The target is the transcriptional activator protein LasR.

Target sequence: MNAVTPPKDAPGNDHPIYLTPRERQVLLWCAYGKTSWEIGQILGCKEVTVNFHVGNILSKFAVSTRVMAVIKAIRYGMLQDQ

Starting antibody Fv, numbered sequentially along each chain: VH: QVQLQESGPGLVKPSETLSLTCTVSGGSISSVSYNWGWIRQPPGKGLEWIGSITPFGSTVYNPSLKSRVTISVDTSKNQFSLKMNSMTAADTAVYYCARIVFIFNYGPRRTASAYFDYWGQGTLVTVSS VL: QSALTQPPSVSGAPGQRVAISCTGSSAYLRADPIFHWYQQLPRTAPKLLIYGNDKRPSGVPDRFSGSQSGTSASLVITGLQPEDEADYFCQSWGDSTTPGVFGTGTKVTVL

This is the structural model for those sequences.
């Protein structure tokens, strides 16, 4: 299923952030310190395509940098075991 | 020393699916330093790249084969696999698995490439008519 | 048709110099492509011989050298020895539509 919009200001907070399979792959490579260009080479796609996915990831985590997206994803346990 | 070994049936009937597994020893398939690939060689002929997979499961395929190829990875078994549907006599070949290394050069102009540093010994797959 | 073309065969006497060309098409390769070379001894798997145009992995003798110019590459063997009799393949990395590209292969015969 597609990602669910987090509930606004709900008590008992459950803040699900759902990444597409490609977004998860891109974020994992970001967490290992790869640049968008390197990720493009590894995944067989253009750097601009990787940057598009990064933009979507930033929006979904409501952050302005990929480092903050990685930090949030680690805190939420979203980058474990592939 | 890293070693790769192909396993699977040596004989496949026409129209059936080839299924091969590559077992990696002496190193971890989950290392982010490497991708993993399948290459084939018809008897007496050249090498054809089939496709590759990252440790995280993302794939890239040869466009000429993409419609009938699936590559997967099982990190818990330190293995990656090839499935190729709709086999014909033209698919008779030695099938190799190999480890892929990227070159990322950050000079005045960025350049990149990749090569296959370790290969399995190969397994002959014959498609009987 | 292959994007990388090699002569089918070359030959030389022991001690001589042989060169193997690998001619690429700009239609299939990026500008300033990077080439790699493999040696395939009879009935064995290919083995990495040269990577990054001109670098030798540990254990490859310095009589093997590689170079790149435009969309083409060359492998040179100096001091040719009987054990160099093998098939040689060039390989490059294309764009996102042809990331793994092998040459047609060259048989080296030692006379």

All structures and binding effects described here, however plausible, are computed predictions and have not been measured.

## Mutant 1: VH Gly57 and VL Asp95

The first mutant changes VH glycine 57 to lysine and VL aspartate 95 to proline. VH Gly57, in CDR-H2, only grazes LasR Gln25, and VL Asp95, in CDR-L3, has no stable contact with the target.

The modelled interface improves, and this mutant replaces the starting design as the template, the best design so far, on which further mutations are made. Neither new residue adds a contact. Elsewhere, VH Val60 gains packing against LasR Leu43, while VH Val32 leaves LasR Trp29 and hydrogen bonds from VH Asn35 and VH Phe56 disappear. These contacts do not explain the gain. Both mutations restrict backbone freedom and may help to set their loops, but their effects cannot be separated.

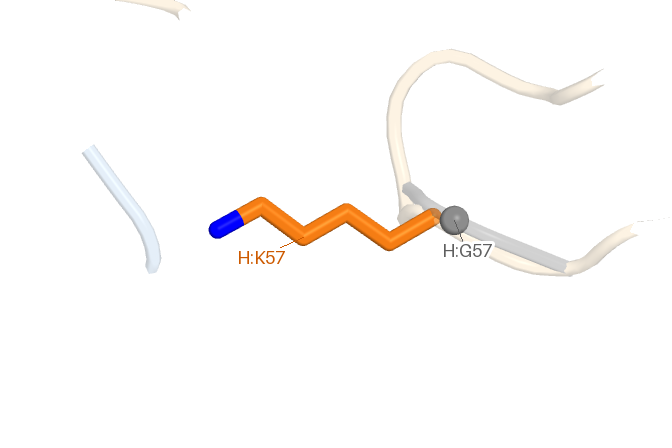
VH glycine 57 to lysine, with no target residue near enough to draw; close-ups show old side chains in gray, new ones in orange and target residues in blue. Each close-up shows one of several predicted models, with close polar atoms joined by dashes; the discussion ignores those that don't recur across predictions.

## Mutant 2: VH Thr54 and Arg110

Here VH threonine 54 goes to aspartate and VH arginine 110 to proline. VH Thr54 lightly touches LasR Trp29, Ile42 and Leu43. VH Arg110, in CDR-H3, lies against LasR Trp37 and forms a salt bridge with Glu47.

The modelled interface is essentially unchanged, so the template stays. VH Asp54 packs against LasR Trp29 and hydrogen-bonds to it, and VH Phe56 and Ser58 regain hydrogen bonds to LasR Gln25 and Arg22, respectively. VH Pro110 still meets LasR Trp37 but cannot form the salt bridge, and VH Tyr106 loses a hydrogen bond to LasR Thr35. Gains in CDR-H2 may offset losses in CDR-H3.

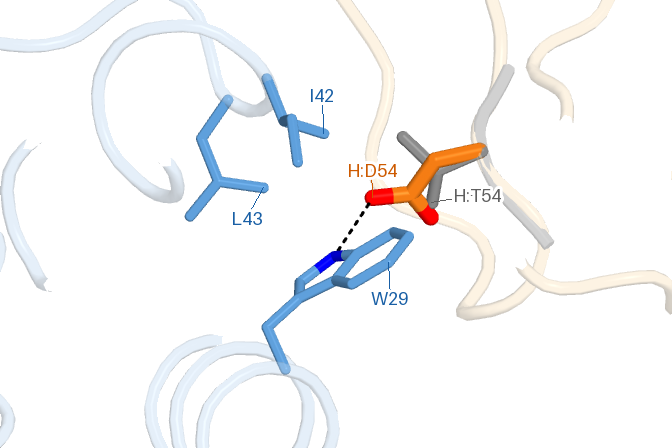
VH threonine 54 to aspartate, with LasR Trp29, Ile42 and Leu43.

## Mutant 3: VH Arg110 and VL Arg30

The mutation of VH arginine 110 to proline is now paired with VL arginine 30 to glycine. The former arginine contacts LasR Trp37 and Glu47; the latter, in CDR-L1, hydrogen-bonds to LasR Gln41.

This pairing makes the modelled interface deteriorate. VH Pro110 keeps only the Trp37 contact, VL Gly30 has no lasting partner, and VH Tyr106 again releases LasR Thr35. The likely cost is the loss of these polar interactions with nothing gained in return.

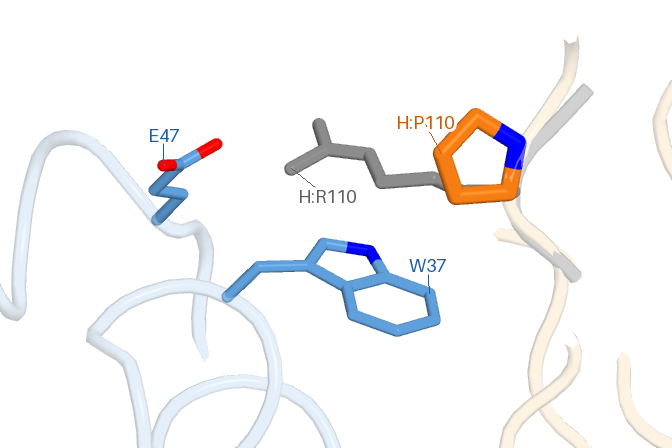
VH arginine 110 to proline, with LasR Trp37 and Glu47.

## Mutant 4: VH Phe56 and Arg110

This mutant takes VH phenylalanine 56 to glutamine and VH arginine 110 to leucine. The phenylalanine ring rests against LasR Leu28, Trp29 and Tyr32, while the arginine engages Trp37 and Glu47.

The modelled interface deteriorates sharply. The complex cannot be placed with confidence, so no new contacts can be assigned. Polar glutamine is probably a poor match for a hydrophobic, aromatic patch, and leucine cannot pair with glutamate, so two separate anchors may be weakened at once.

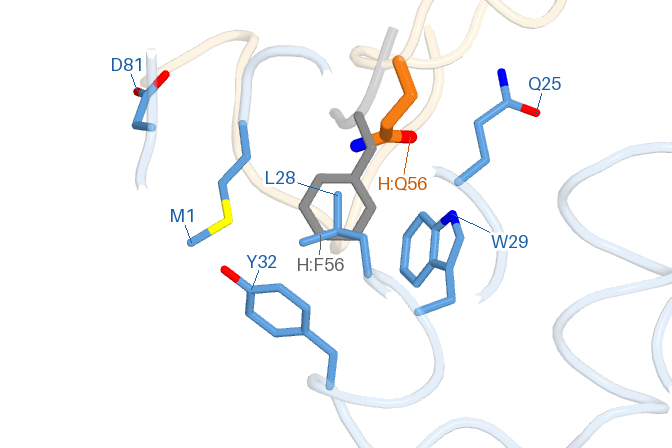
VH phenylalanine 56 to glutamine, with LasR Met1, Gln25, Leu28, Trp29, Tyr32 and Asp81.

## Mutant 5: VH Thr54 and VL Arg30

VH threonine 54 to alanine is combined with VL arginine 30 to glycine. The threonine skims LasR Trp29, Ile42 and Leu43, and the arginine donates a hydrogen bond to Gln41.

With these mutations the modelled interface improves, and both pass into the new template. VH Ala54 just reaches LasR Ile42, and VL Gly30 gives up the hydrogen bond. VH Val32 returns to LasR Trp29 and the VH Phe56 backbone again bonds to LasR Gln25, although VH Val60 and Phe102 lose their packing against LasR Leu43 and Ile42, respectively. Both replacements of VH Thr54 restore the Gln25 bond, suggesting that removing its branched side chain lets CDR-H2 settle. Neither mutation is tested alone, however, so the credit remains shared.

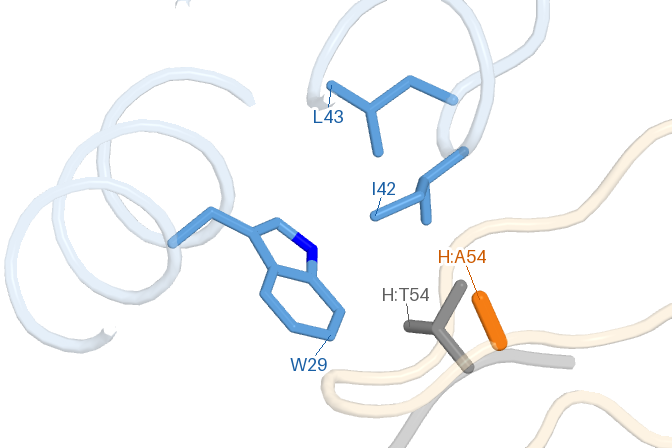
VH threonine 54 to alanine, with LasR Trp29, Ile42 and Leu43.

## Mutant 6: VH Ser113 and VL Trp93

The next mutations are VH serine 113 to threonine, in CDR-H3, and VL tryptophan 93 to tyrosine, in CDR-L3. Neither original residue contacts LasR consistently.

A marked deterioration of the modelled interface follows. The antibody shifts on the target, VL Tyr93 hydrogen-bonds to LasR Gln41, and VH Thr113 remains without a partner. Direct contacts do not account for the loss; altered support for the loops is one possibility.

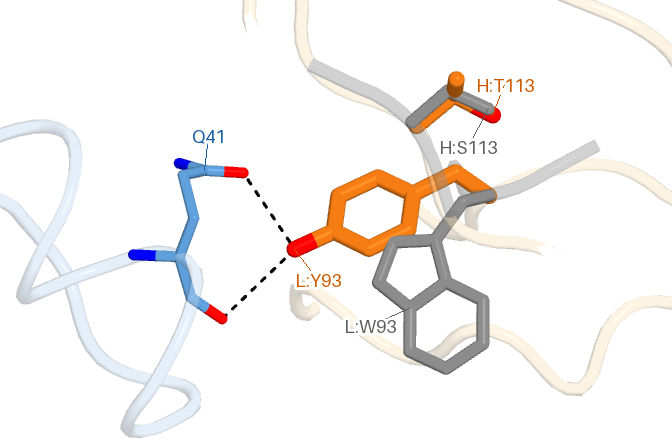
VL tryptophan 93 to tyrosine and VH serine 113 to threonine, with LasR Gln41.

## Mutant 7: VH Asn35 and VL Trp93

VL tryptophan 93 to tyrosine recurs, this time with VH asparagine 35 to glutamine. The tryptophan has no stable target contact, and the asparagine, in CDR-H1, only brushes LasR Ile42.

The modelled interface holds about level, and the template is retained. VH Gln35 touches LasR Ile42 just as lightly, and VL Tyr93 again bonds to Gln41. Since the tyrosine is tolerated here, suspicion in mutant 6 falls on VH Thr113 or on that particular combination.

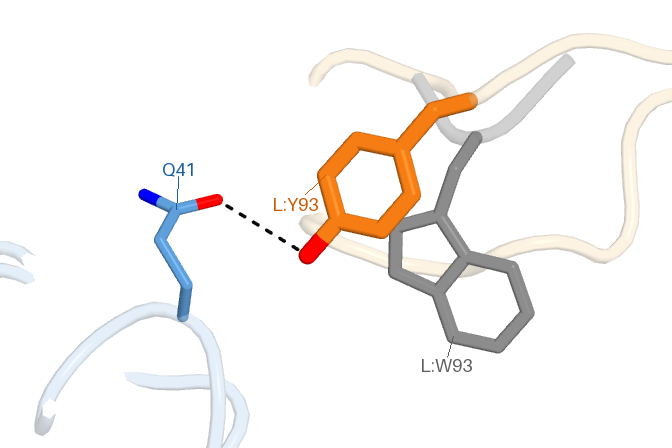
VL tryptophan 93 to tyrosine, with LasR Gln41.

## Mutant 8: VH Thr59 and VL Trp93

VH threonine 59 to alanine now accompanies VL tryptophan 93 to tyrosine. The threonine, in CDR-H2, has a marginal contact with LasR Leu43, and the tryptophan has no steady one.

In this case the modelled interface deteriorates. VH Ala59 loses touch with the target, whereas VL Tyr93 both packs against LasR Gln41 and hydrogen-bonds to it. The threonine may help to shape CDR-H2. The tyrosine's hydrogen bond, present in all three mutants that carry it, never comes with a net gain.

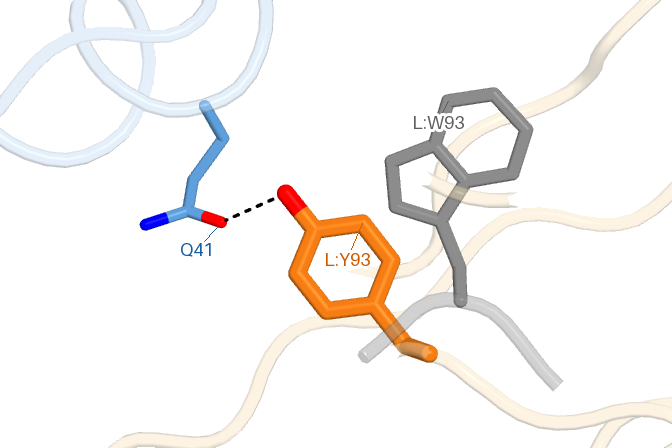
VL tryptophan 93 to tyrosine, shown beside LasR Gln41.

## Mutant 9: VH Asn35 and VL Pro99

This mutant joins VH asparagine 35 to glutamine with VL proline 99 to leucine. The asparagine grazes LasR Ile42, while the CDR-L3 proline has no regular target contact.

Little changes in the modelled interface, and the mutations are not kept. VH Gln35 keeps the faint contact, and VL Leu99 makes none that lasts. Both positions seem peripheral enough to accept these replacements.

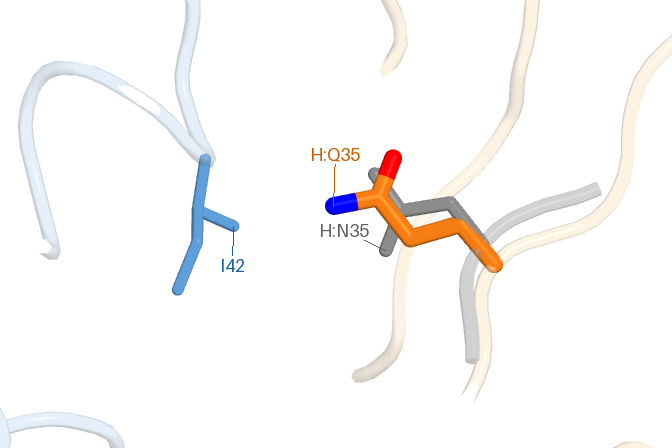
VH asparagine 35 to glutamine, with LasR Ile42.

## Mutant 10: VH Phe56 and Ser58

Within CDR-H2, VH phenylalanine 56 goes to isoleucine and VH serine 58 to leucine. The phenylalanine packs against LasR Leu28, Trp29, Tyr32 and Gln82, and its backbone bonds to Gln25. The serine lightly touches LasR Arg22, Gln25, Ile42 and Leu43.

The modelled interface deteriorates severely. In a shifted pose, VH Ile56 lies against LasR Gln25 and Leu43, and VH Leu58 also meets Leu43. VH Pro55 leaves LasR Trp29, though VH Phe102 regains LasR Ile42. Hydrophobicity alone appears insufficient: isoleucine lacks the flat ring that suits the aromatic patch, and the bulkier leucine may add to the displacement.

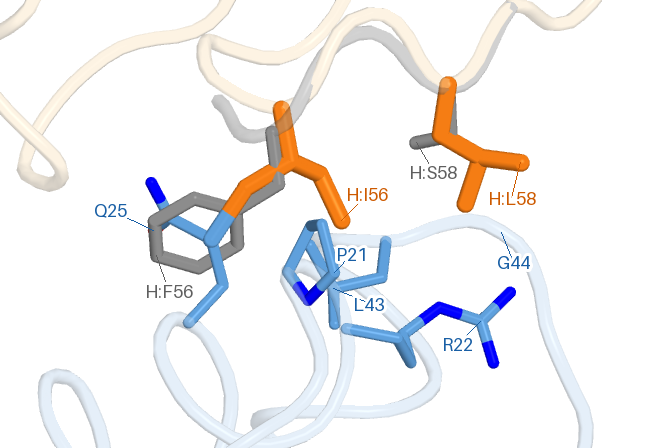
VH phenylalanine 56 to isoleucine and VH serine 58 to leucine, with LasR Pro21, Arg22, Gln25, Leu43 and Gly44, the old binder overlaid on the new pose.

## Mutant 11: VH Val32 and Tyr106

The mutations here are VH valine 32 to isoleucine and VH tyrosine 106 to arginine. The CDR-H1 valine sits against LasR Trp29 and Tyr32. The CDR-H3 tyrosine packs against LasR Trp37 and Glu38 and hydrogen-bonds to Thr35 and Glu38.

The result is a steep deterioration of the modelled interface. Yet VH Ile32 extends its contacts to LasR Gln25, Leu28 and Asp81, bonding to the last through its backbone. VH Arg106 forms a salt bridge with LasR Glu38 and a hydrogen bond to the Gly33 backbone, and VH Phe102 regains LasR Ile42. These additions may not repay the tyrosine's lost packing against Trp37, or the larger isoleucine may disturb the fit.

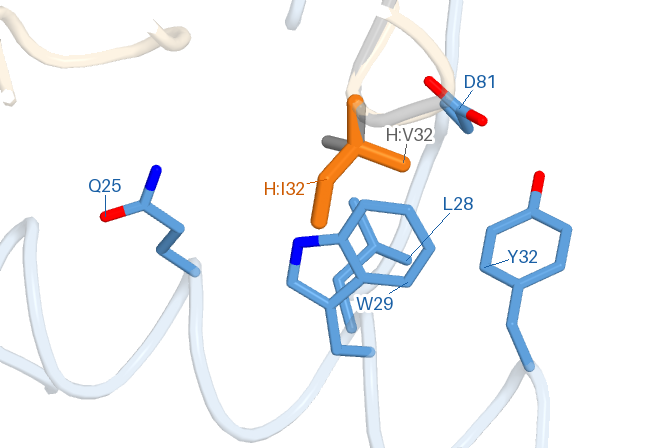
VH valine 32 to isoleucine, with LasR Gln25, Leu28, Trp29, Tyr32 and Asp81, the old binder overlaid on the new pose.

## Mutant 12: VH Arg110 and Thr111

Two CDR-H3 neighbours change, VH arginine 110 to isoleucine and VH threonine 111 to leucine. The arginine contacts LasR Trp37 and Glu47, and the threonine only grazes Trp37.

The modelled interface deteriorates greatly, and no reliable binding arrangement emerges. Removing the charge that pairs with LasR Glu47 is a plausible cause, although two adjacent hydrophobic residues could also reshape the loop.

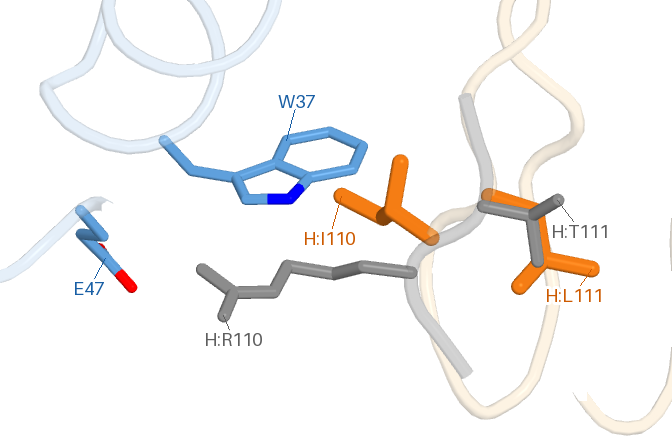
VH arginine 110 to isoleucine and VH threonine 111 to leucine, with LasR Trp37 and Glu47, the mutant overlaid on the template's pose.

## Mutant 13: VH Phe56 and Phe102

This mutant converts VH phenylalanine 56 to proline and VH phenylalanine 102 to lysine. The first covers LasR Leu28, Trp29, Tyr32 and Gln82 and bonds to Gln25; the second, in CDR-H3, rests against LasR Gln41.

Together they cause the modelled interface to deteriorate substantially. VH Pro56 packs only against LasR Gln25, VH Pro55 loses LasR Trp29, and VH Lys102 bonds to the LasR Gln41 backbone. Proline offers neither an aromatic ring nor a backbone NH, which probably explains the lost contacts, though the lysine may share in the cost.

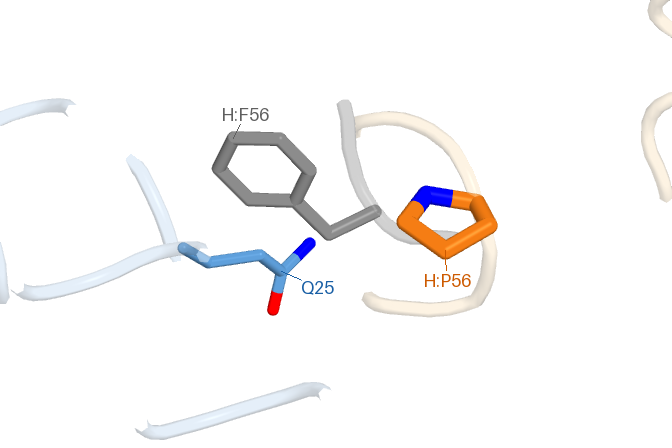
VH phenylalanine 56 to proline, with LasR Gln25, the old binder overlaid on the new pose.

## Mutant 14: VH Asn105 and Tyr106

VH asparagine 105 to isoleucine is made alongside VH tyrosine 106 to isoleucine. The asparagine brushes LasR Trp37, while the tyrosine contacts Thr35, Trp37 and Glu38.

The modelled interface deteriorates. VH Ile105 remains marginal, VH Phe102 regains LasR Ile42, and VH Ile106 keeps the Trp37 packing but loses both hydrogen bonds. Read with mutant 11, this suggests that the site prefers tyrosine's combination of ring and hydroxyl to either a charge or a purely hydrophobic group.

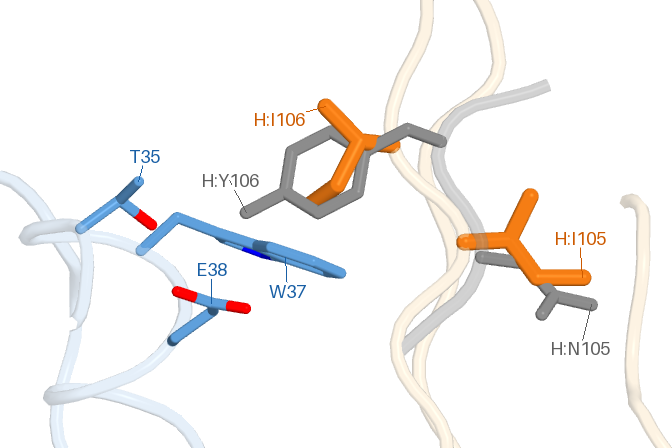
VH tyrosine 106 to isoleucine and VH asparagine 105 to isoleucine, with LasR Thr35, Trp37 and Glu38.

## Mutant 15: VH Arg110 and Thr111

VH arginine 110 to isoleucine is now combined with VH threonine 111 to isoleucine. In the template both touch LasR Trp37, the threonine only faintly, and the arginine also pairs with Glu47.

For this pair, the deterioration of the modelled interface is large. VH Ile110 keeps Trp37 without the salt bridge, VH Ile111 disengages, and the antibody shifts. VH Ser31 gains a hydrogen bond to LasR Asp81, and VH Val32 trades LasR Tyr32 for Gln25 and Leu28. VH Pro55 and Phe56 lose their links to LasR Trp29 and Gln25, respectively. Changes in CDR-H3 thus seem able to unseat the other VH loops.

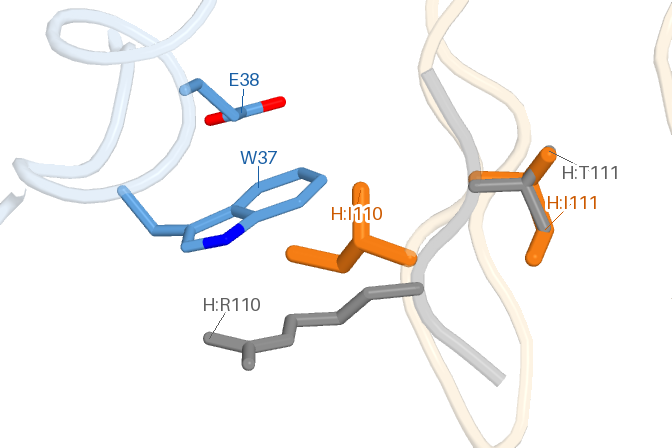
VH arginine 110 to isoleucine and VH threonine 111 to isoleucine, with LasR Trp37 and Glu38, the old binder overlaid on the new pose.

## Mutant 16: VH Arg110 and Ala112

Here VH arginine 110 goes to aspartate and VH alanine 112 to isoleucine. The arginine engages LasR Trp37 and Glu47, and the alanine fits against Trp37 and Gln41.

The modelled interface deteriorates drastically, leaving the antibody's placement uncertain. Aspartate would be expected to repel LasR Glu47, and isoleucine may be too large for the space that alanine occupies.

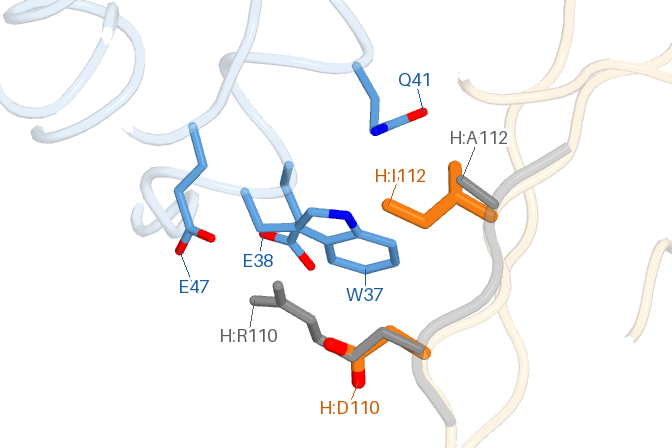
VH alanine 112 to isoleucine and VH arginine 110 to aspartate, with LasR Trp37, Glu38, Gln41 and Glu47, the mutant overlaid on the template's pose.

## The final design and what LasR favors

The best design is mutant 5, which carries VH threonine 54 to alanine, VH glycine 57 to lysine, VL arginine 30 to glycine and VL aspartate 95 to proline. Its modelled interface is confidently placed and greatly improved over the start.

Final sequence: VH: QVQLQESGPGLVKPSETLSLTCTVSGGSISSVSYNWGWIRQPPGKGLEWIGSIAPFKSTVYNPSLKSRVTISVDTSKNQFSLKMNSMTAADTAVYYCARIVFIFNYGPRRTASAYFDYWGQGTLVTVSS VL: QSALTQPPSVSGAPGQRVAISCTGSSAYLGADPIFHWYQQLPRTAPKLLIYGNDKRPSGVPDRFSGSQSGTSASLVITGLQPEDEADYFCQSWGPSTTPGVFGTGTKVTVL

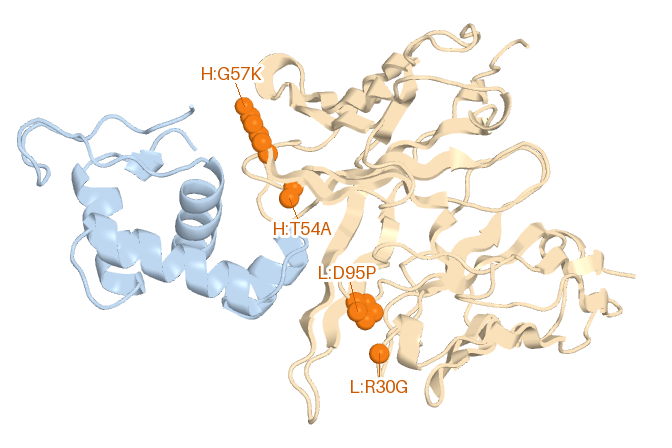
The final complex, with LasR in pale blue, the antibody in pale orange and side chains that differ from the start as orange spheres.

The predictions favor a binder that holds two largely helical patches of LasR through VH. At the patch formed by LasR Leu28, Trp29 and Tyr32, they favor an aromatic ring at VH 56, with its backbone bonded to LasR Gln25 and with compact, nonpolar VH Val32 and Pro55 alongside. At the patch around LasR Trp37, they favor tyrosine at VH 106 for packing and for hydrogen bonds to Thr35 and Glu38, arginine at VH 110 to pair with Glu47, and a small residue at VH 112. VH Phe102 packs against LasR Gln41, and VH Phe104, which is never mutated, spans Trp37, Glu38, Gln41 and Ile42.

Because every mutant carries two mutations, these preferences are inferences. The predicted gains come from positions with few direct contacts, while the main contact residues stay intact. The predictions disfavor removing the rings at VH 56 and 106, neutralizing or reversing the charge at VH 110, adding bulk at VH 111 to 113, and assuming that an extra hydrogen bond or salt bridge will by itself improve the fit.